# Shaping a minibinder against a ThuA-like protein

The surface this binder covers belongs to a ThuA-like domain-containing protein from Bacillaceae. Built mostly from loops and strands, it mixes aromatic rings and prolines with several acidic side chains. The binder has 63 residues, arranged as two helices joined by a loop.

Target sequence: MVKIVALLGDFWHSESAYKAGLEAAINRLPNKDNVALRYITIDEVSTALDENPDIFVNGKMDPQTPQEEDVQAWLTDAVDKKIISYVEDGGSVLAWHSGMAGYDPESRYIHMCRGYFDYHPPGLQDVIYMLKEGEKTGPNTFPLKDEQYFVHCDVNATEVDLWSTGVDGDSLAGWKHQYGHGKVCCFSPAHTKEAMLDNNVSSLLAEKITWLLKK

Starting binder: MSLRKELLYVIANLKGFLRRRRRGDRFDDPFTDPGRSDERIRRYIRRAIERIIELIAMIAAEQ

The two are predicted to dock like this:
Amino acid sequence: MVKIVALLGDFWHSESAYKAGLEAAINRLPNKDNVALRYITIDEVSTALDENPDIFVNGKMDPQTPQEEDVQAWLTDAVDKKIISYVEDGGSVLAWHSGMAGYDPESRYIHMCRGYFDYHPPGLQDVIYMLKEGEKTGPNTFPLKDEQYFVHCDVNATEVDLWSTGVDGDSLAGWKHQYGHGKVCCFSPAHTKEAMLDNNVSSLLAEKITWLLKK
Amino acid sequence: MSLRKELLYVIANLKGFLRRRRRGDRFDDPFTDPGRSDERIRRYIRRAIERIIELIAMIAAEQ
């Protein structure tokens, strides 16, 4: 039985859109009937990780009240340490879309991700996602109306496998690496339910989950 | 997301962006895309204002 725990949604990003996207990706797996998926809250992260799930999916930005001047973040020092221990001991993490957004660049979580969200142009853009760097046309690309995430990433310490291009230029959109005895994958698509349910996005997310499960 | 929540989102993002600009943050990748920060700042601000105006008009049309 593959155990996946998912912390999904934030003030700007609907939990239901994330759930639909994750379930669509899991439904593409050859072992979908052997996947136990659990949705958790911020208060449940530590106890859920103590149960040694195969994957922790983070689709939640750090700010709980990003619209307020006095922002309250959810990721405490204790939970940050717990996530790192979980991965160092063989757990796997997917940092998905807003799951890389709003975190302190100096946190253990971001050091583990080896990259983070910097900004996106206002609103939805005509983005082209590229499976091969610089290949902006042809079968290794797909268009999507999405937020184009511009990110920081340590490209020398990660395996980049997805790129994006749009009117504001190019950025990275997906990377992965080992961390301790575990695995980490960061994946930028997507902002809306429609975009998360795109067949290319769902297929790629299923590939990321498959990769995270390999030991 | 409702149009009013989307308007709040764009305004909040613009406020945060302007705060970062005032403190001297860069908006380019130092390894792959250096030197593009000023262009990106100008484009962001213009497009954020245009989107806000568009959203206000769309909200008014719902009346």
């Amino acid at each position: 039985m593959v155990k996946i725990v998912a912390l999904l949604g934030d003030f700007w990003h609907s939990e239901s859109a994330y759930k639909a996207g994750l379930e669509a990706a899991i439904n593409r797996l050859p072992n979908k009937d052997n996947v136990a998926l659990r949705y958790i809250t911020i208060d449940e992260v530590s106890t859920a990780l103590d149960e040694n799930p195969d994957i922790f999916v983070n689709g939640k930005m750090d700010p709980q009240t990003p619209q307020e001047e006095d922002v309250q973040a959810w990721l405490t020092d204790a939970v940050d340490k717990k996530i790192i221990s979980y991965v160092e001991d063989g757990g796997s993490v997917l940092a998905w879309h807003s799951g890389m957004a709003g975190y302190d660049p100096e946190s253990r979580y971001i050091h583990m991700c080896r990259g983070y969200f910097d900004y996106h142009p206002p609103g939805l853009q005509d983005v082209i996602y590229m499976l091969k760097e610089g290949e902006k046309t042809g079968p290794n690309t797909f268009p999507l109306k999405d937020e184009q995430y511009f990110v920081h990433c340590d490209v020398n310490a990660t395996e980049v496998d997805l790129w994006s291009t749009g009117v504001d230029g190019d950025s990275l959109a997906g990377w992965k690496h080992q961390y301790g005895h575990g695995k980490v994958c960061c994946f930028s698509p997507a902002h809306t339910k429609e975009a998360m349910l795109d067949n290319n996005v769902s297929s790629l997310l299923a590939e990321k989950i498959t990769w995270l499960l390999k030991k | 997301m409702s149009l009013r929540k989307e308007l709040l989102y764009v305004i909040a993002n613009l406020k945060g962006f302007l705060r970062r600009r005032r403190r001297g943050d860069r908006f380019d990748d130092p390894f792959t895309d250096p030197g593009r920060s000023d262009e990106r700042i100008r484009r962001y601000i213009r497009r954020a204002i245009e989107r806000i105006i568009e959203l206000i008009a769309m909200i008014a049309a719902e009346q």

All structures and outcomes here are computed, not measured, with each effect judged by comparing predicted interfaces. A script picks the substitutions, and each candidate is made from, and compared with, the best design so far, called the baseline.

At the start, the binder's first helix lays K5, L8, Y9 and A12 against target W12, while its R20 pairs with target D118. The second helix covers target P121 and P122 and extends two arginines, R43 and R47, to target D168.

## 1. Y9R

If I had to sum up the prediction for Y9R in two words, they would be "far worse". In the first helix, binder Y9 rests against target W12, H120, E147 and H191, hydrogen bonding to H120 and E147. Arginine might seem a natural partner for the acidic E147, but the candidate has no reliable placement on the target, leaving no new contacts to explain the drop.

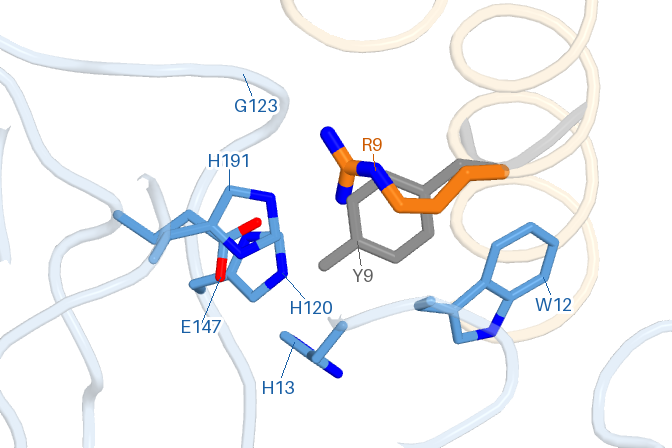
Y9R laid onto the earlier pose, with the old side chain gray, the new one orange and target residues, including W12, H120 and E147, blue. Here and below, any dashes link polar atoms that lie close in one sampled model; only those that persist from model to model count as bonds in the text.

## 2. R47L

Under R47L, interaction with the target is predicted to be essentially unaffected. Binder R47, in the second helix, forms a salt bridge with target D168, hydrogen bonds to Q125 and leans on P122. Leucine cannot make the polar contacts and only grazes P122. The binder shifts, however, bringing its F17, D29 and F31 to target P122, Y119 and D170 respectively, which may compensate. A tie leaves the baseline unchanged.

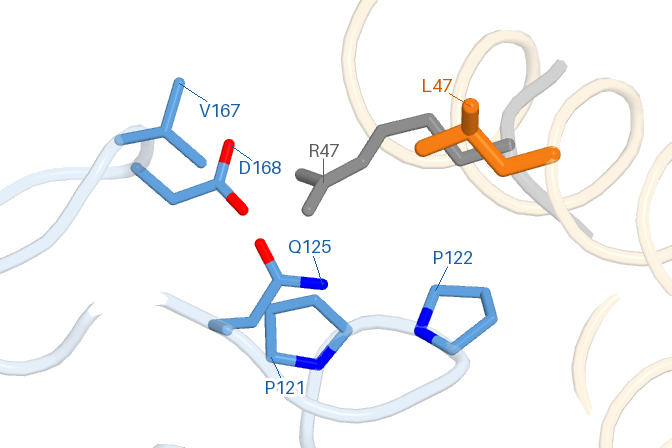
R47L beside target P122, Q125 and D168.

## 3. F17D

The computed verdict on F17D is a large loss. Binder F17, in the first helix, only brushes target Y119, yet with aspartate there the complex cannot be modelled with confidence. So light a contact hardly explains this. One possibility is that aspartate, a poor helix former with little nonpolar surface, unsettles the binder itself. F17 stays.

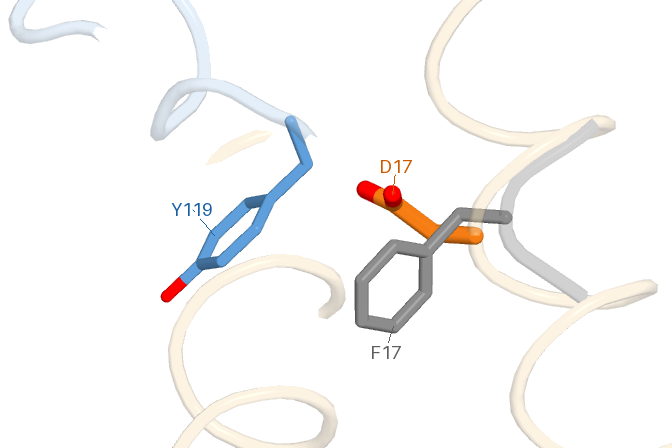
F17D laid onto the earlier pose, near target Y119.

## 4. R26M

For R26M, the predicted strength of binding shrinks. R26 sits in the binder's loop, just within reach of target D118, and methionine finds no lasting partner. The binder shifts and gains the same contacts as with R47L, but this time its R20 loses a hydrogen bond to the backbone of target D118. That loss, or the removal of positive charge near an acid, may be the cost. The substitution is dropped.

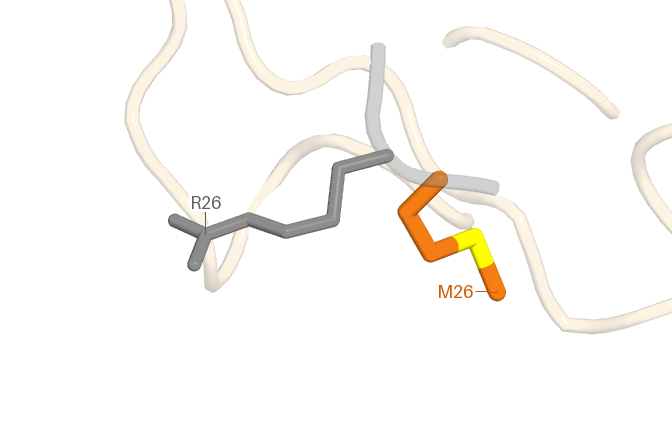
R26M, with no target residue close enough to draw.

## 5. Y9E

The modelled complex with Y9E is likely tighter than the baseline's. Glutamate keeps the contact with target W12, gives up tyrosine's other contacts and puts a negative charge close to target E147, which looks unpromising locally.

The benefit may come from the accompanying shift in pose. Binder V10 now meets target P122, binder N13 hydrogen bonds to target H120, and binder F17 settles against target D118. In exchange, binder A12 eases away from target W12, and binder Y44 and R47 from target P122. Y9E becomes the baseline.

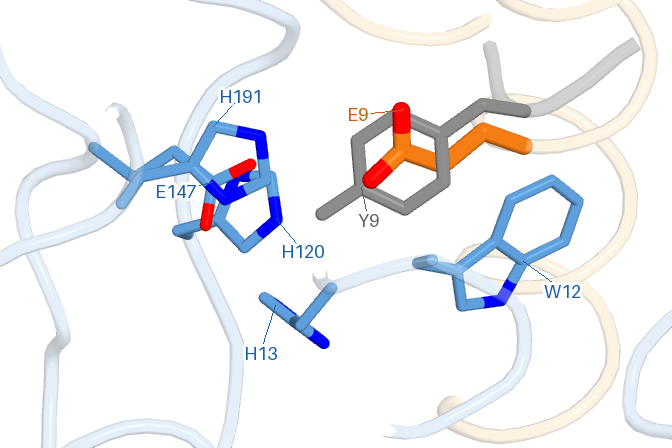
Y9E among target W12, H120, E147 and H191.

## 6. E39R

In a word, the prediction for E39R is neutral. Neither glutamate nor arginine at this second-helix position holds a contact with the target, which probably explains why reversing the charge matters so little. Binder F27 loses touch with target I110 at no evident cost. The baseline keeps E39.

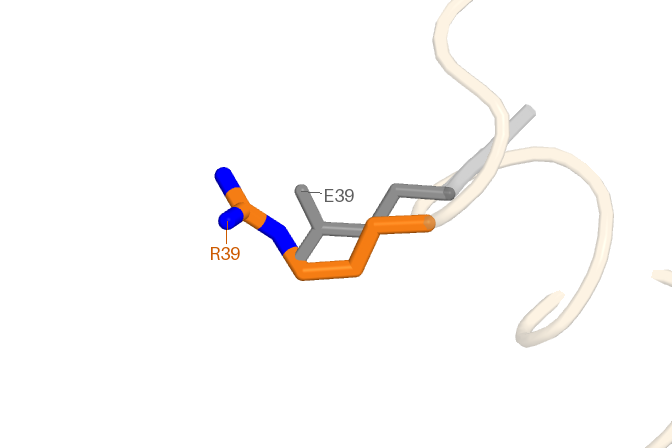
E39R, with no target residue within drawing distance.

## 7. R47Q

With R47Q, interaction with the target is expected to be strongly disfavoured. Binder R47 lies against target D168 in a salt bridge, whereas the shorter, uncharged glutamine merely skims target P122. The binder moves, gaining contacts around target F11 and W12 but losing those that its V10, N13 and F17 acquire with Y9E. In this baseline, the salt bridge seems to help hold the pose, and R47 is retained.

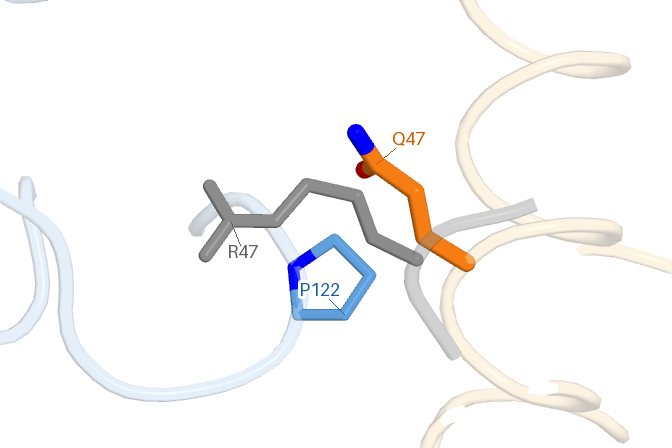
R47Q near target P122, with the old binder laid onto the new pose.

## 8. R21K

For R21K, the predicted verdict is a loss. Binder R21, in the first helix, forms a salt bridge with target D118. Lysine has the same charge but makes no stable contact, perhaps because it lacks arginine's reach and broad hydrogen-bonding tip. Again the pose changes and binder V10, N13 and F17 lose their contacts, while new ones from binder L8 and Y44 apparently fall short of replacing them. R21 stays.

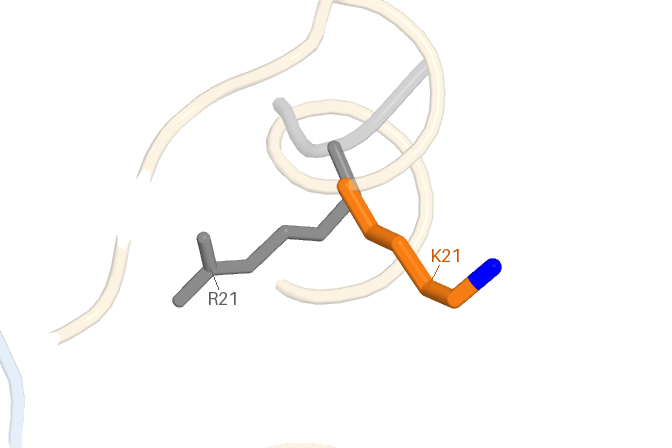
R21K, with the old binder laid onto the new pose and no target residue near enough to draw.

## 9. Y44E

With Y44E, modelled binding strength falls sharply. Binder Y44, in the second helix, nestles against target Y119 and H120, and the glutamate variant has no dependable docking position. A plausible reading is that it removes a broad packing surface while adding an acid near target D168. The baseline keeps its tyrosine.

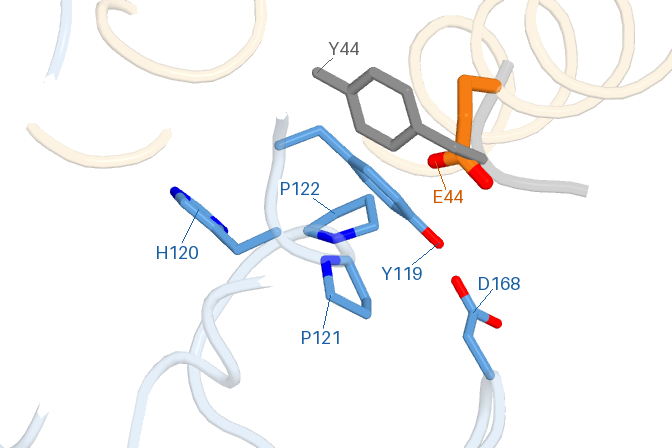
Y44E with target Y119, H120, P121, P122 and D168.

## 10. A12F

The binder bearing A12F is predicted to form a tighter complex than the baseline. In the first helix, alanine's methyl group scarcely reaches target W12, P66 and Q67. Phenylalanine spans the gap and presses against target W12, P63, P66 and V71, a nonpolar patch well suited to an aromatic ring. Nearby, binder K5 and L8 gain contact with target F11, and K5's backbone hydrogen bonds to target W12. Filling this space probably steadies that end of the helix. The baseline is now Y9E/A12F.

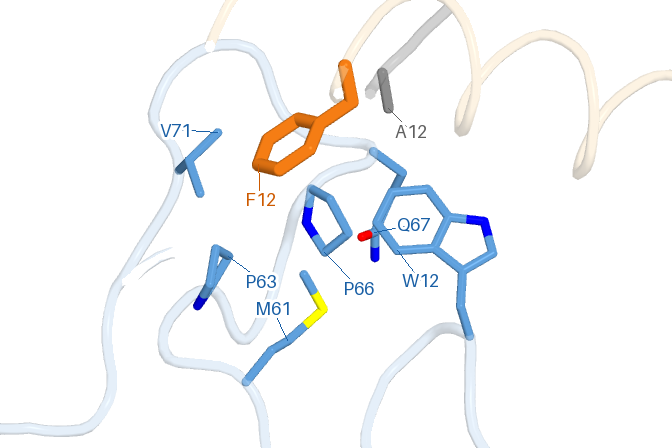
A12F with target W12, P63, P66 and V71.

## 11. V10I

My one-word summary of the prediction for V10I would be neutral. Both branched side chains reach from the first helix to target P122, and isoleucine's extra carbon finds no new partner. The hydrogen bond to target H120 passes from binder N13 to binder E9, apparently an even trade. V10 remains.

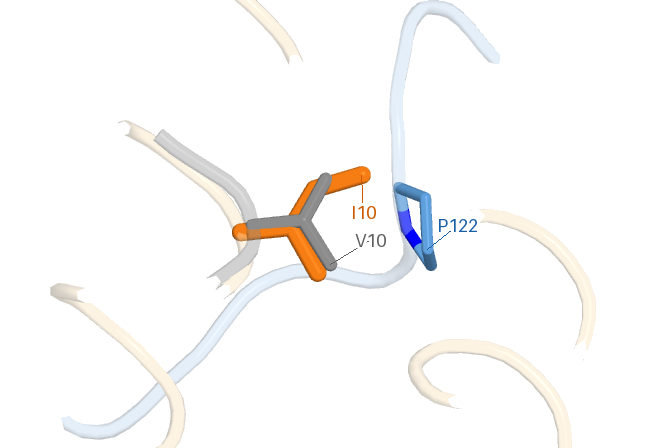
V10I beside target P122.

## 12. A48F

Under A48F, the computed interaction is heavily disfavoured. Binder A48, in the second helix, is at the edge of contact with target P122, and phenylalanine does pack against that proline. But binder K5 loses its backbone hydrogen bond to target W12, and binder L8 leaves target F11 and P66. The ring may act as a wedge, gaining one contact at the expense of the first helix's fit. Alanine is kept.

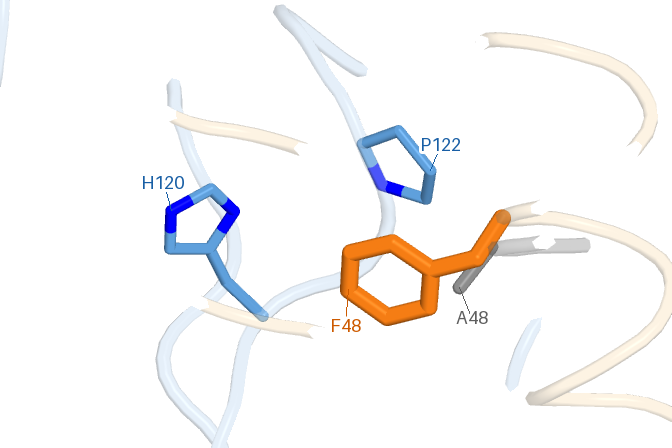
A48F near target H120 and P122.

## 13. E9K

The modelled verdict on E9K is neutral. Lysine preserves the first helix's contact with target W12 and replaces the like-charge pairing at target E147 with a salt bridge. Attractive as that sounds, salt bridges often repay little more than the cost of taking charges out of water. Since arginine fares badly here in the starting design, charge alone cannot explain this position. E9 stays.

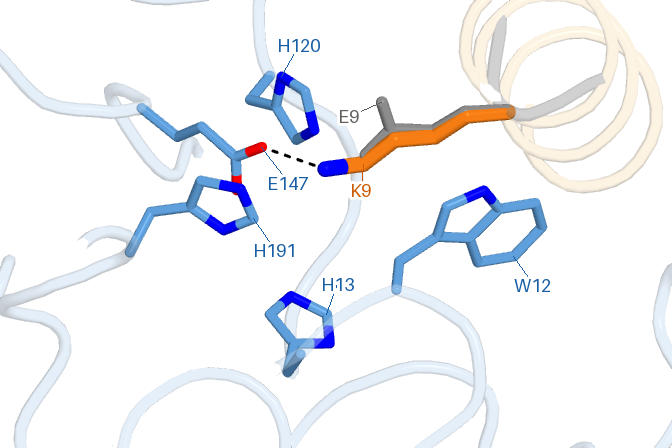
E9K among target W12, H120 and E147.

## 14. R51V

For R51V, the expected strength of binding shrinks greatly. Binder R51 stretches from the second helix to lie against target P122, a reminder that arginine can supply packing as well as charge. The short valine holds no contact, and the binder repositions. Its R40 and R43 find new partners, but its K5, L8 and V10 lose contacts with target W12, P66 and P122 respectively. R51 appears to support the overall pose and is retained.

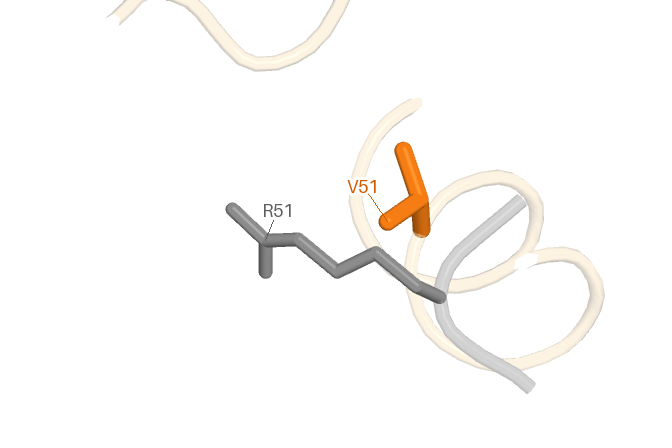
R51V, with the old binder laid onto the new pose and no target residue in drawing range.

## 15. E9H

The predicted complex with E9H is likely no tighter or looser than the baseline's. Histidine also touches target W12, and it removes the negative charge beside target E147. Elsewhere, binder R40 gains a hydrogen bond to the backbone of target D170, while binder F27 leaves target H152. With glutamate, lysine and histidine all level, position 9 seems tolerant in this baseline, which stays as it is.

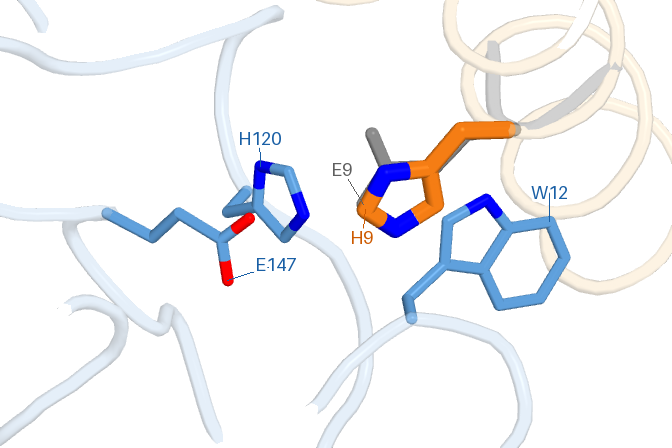
E9H beside target W12, H120 and E147.

## 16. R20L

Summed up briefly, the prediction for R20L is much worse. From the first helix, binder R20 lies along target D118, forms a salt bridge with its side chain and hydrogen bonds to its backbone. Leucine can supply neither polar interaction, and no convincing bound arrangement emerges. This suggests that R20 is an anchor, and it remains in place.

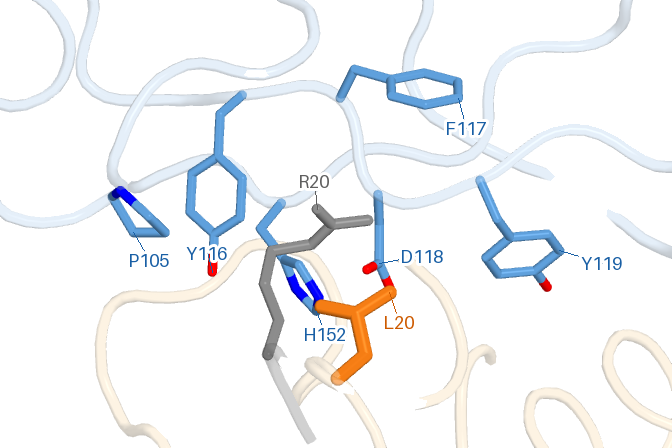
R20L laid onto the earlier pose, near target P105, F117, D118 and Y119.

## 17. R40Q

With R40Q, interaction with the target is predicted to be favoured. Binder R40, early in the second helix, rests on target F150. Glutamine makes only glancing contacts with target Y119, F150, D168, G169 and D170. The clearer change is in the binder's loop, where F31 gains packing against target R114, G115 and Y116. A smaller, neutral side chain may give the loop room to settle. R40Q joins the baseline.

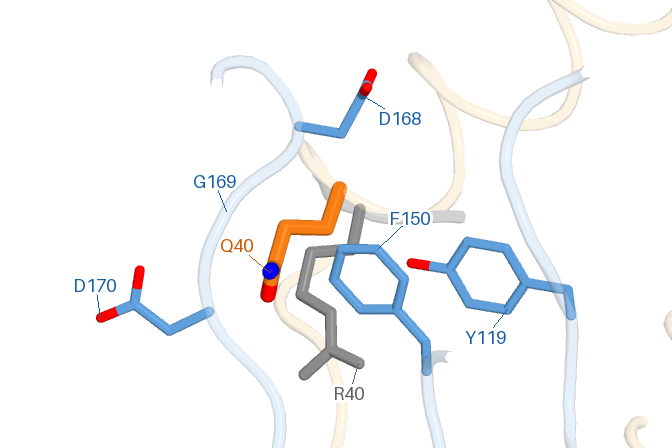
R40Q among target Y119, F150, D168, G169 and D170.

## 18. R47Q

On this baseline, the computed verdict on R47Q is neutral. Binder R47's salt bridge to target D168 and hydrogen bond to target Q125 give way to a hydrogen bond from glutamine to D168. The same substitution is very costly in candidate 7. The binder has since acquired A12F/R40Q, which may make its pose less dependent on this arginine, though their separate roles are untested. R47 stays.

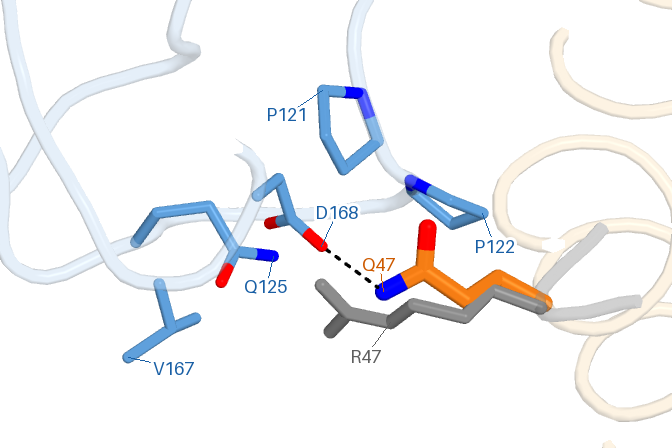
R47Q beside target P122, Q125 and D168.

## What this target wants from a binder

The best design overall is Y9E/A12F/R40Q. It ranks far above the start and its interface is predicted with confidence, although whether it really binds is unknown.

Final binder: MSLRKELLEVIFNLKGFLRRRRRGDRFDDPFTDPGRSDEQIRRYIRRAIERIIELIAMIAAEQ

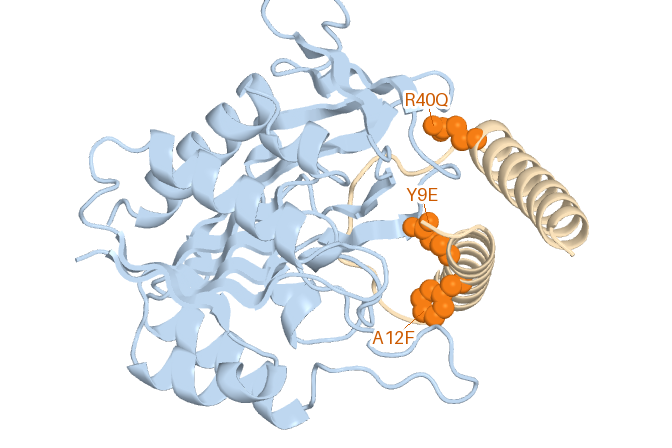
The whole final complex, with the target pale blue, the binder pale orange and the Y9E/A12F/R40Q side chains as orange spheres.

Along the binder's first helix, the predictions favour nonpolar packing at one end and positive charge at the other. An aromatic ring at position 12 fills the target patch of W12, P63, P66 and V71, with binder K5 and L8 alongside. Arginines at 20 and 21 engage target D118, and even lysine falls short at 21. Between these ends, binder V10, N13 and F17 meet the target stretch from F117 to P122, with isoleucine doing equally well at 10. Position 9 accepts glutamate, lysine or histidine once F12 is present.

On the second helix, the predictions favour tyrosine at 44 against target Y119, a small residue at 48 and a long arginine at 51 against target P122. Binder R43 and R47 pair with target D168, although the need for R47 depends on the rest of the design. Glutamine is preferred to arginine at 40, where it accompanies fuller packing by the loop's F31. Binder T32, D33 and R36 add hydrogen bonds along target V151 to N156, but no candidate tests these loop residues directly.

The changes to avoid, according to the predictions, are acids in place of binder F17 or Y44, short nonpolar side chains in place of R20 or R51, methionine at 26, a bulky ring at 48 and, at least in the starting design, arginine at 9.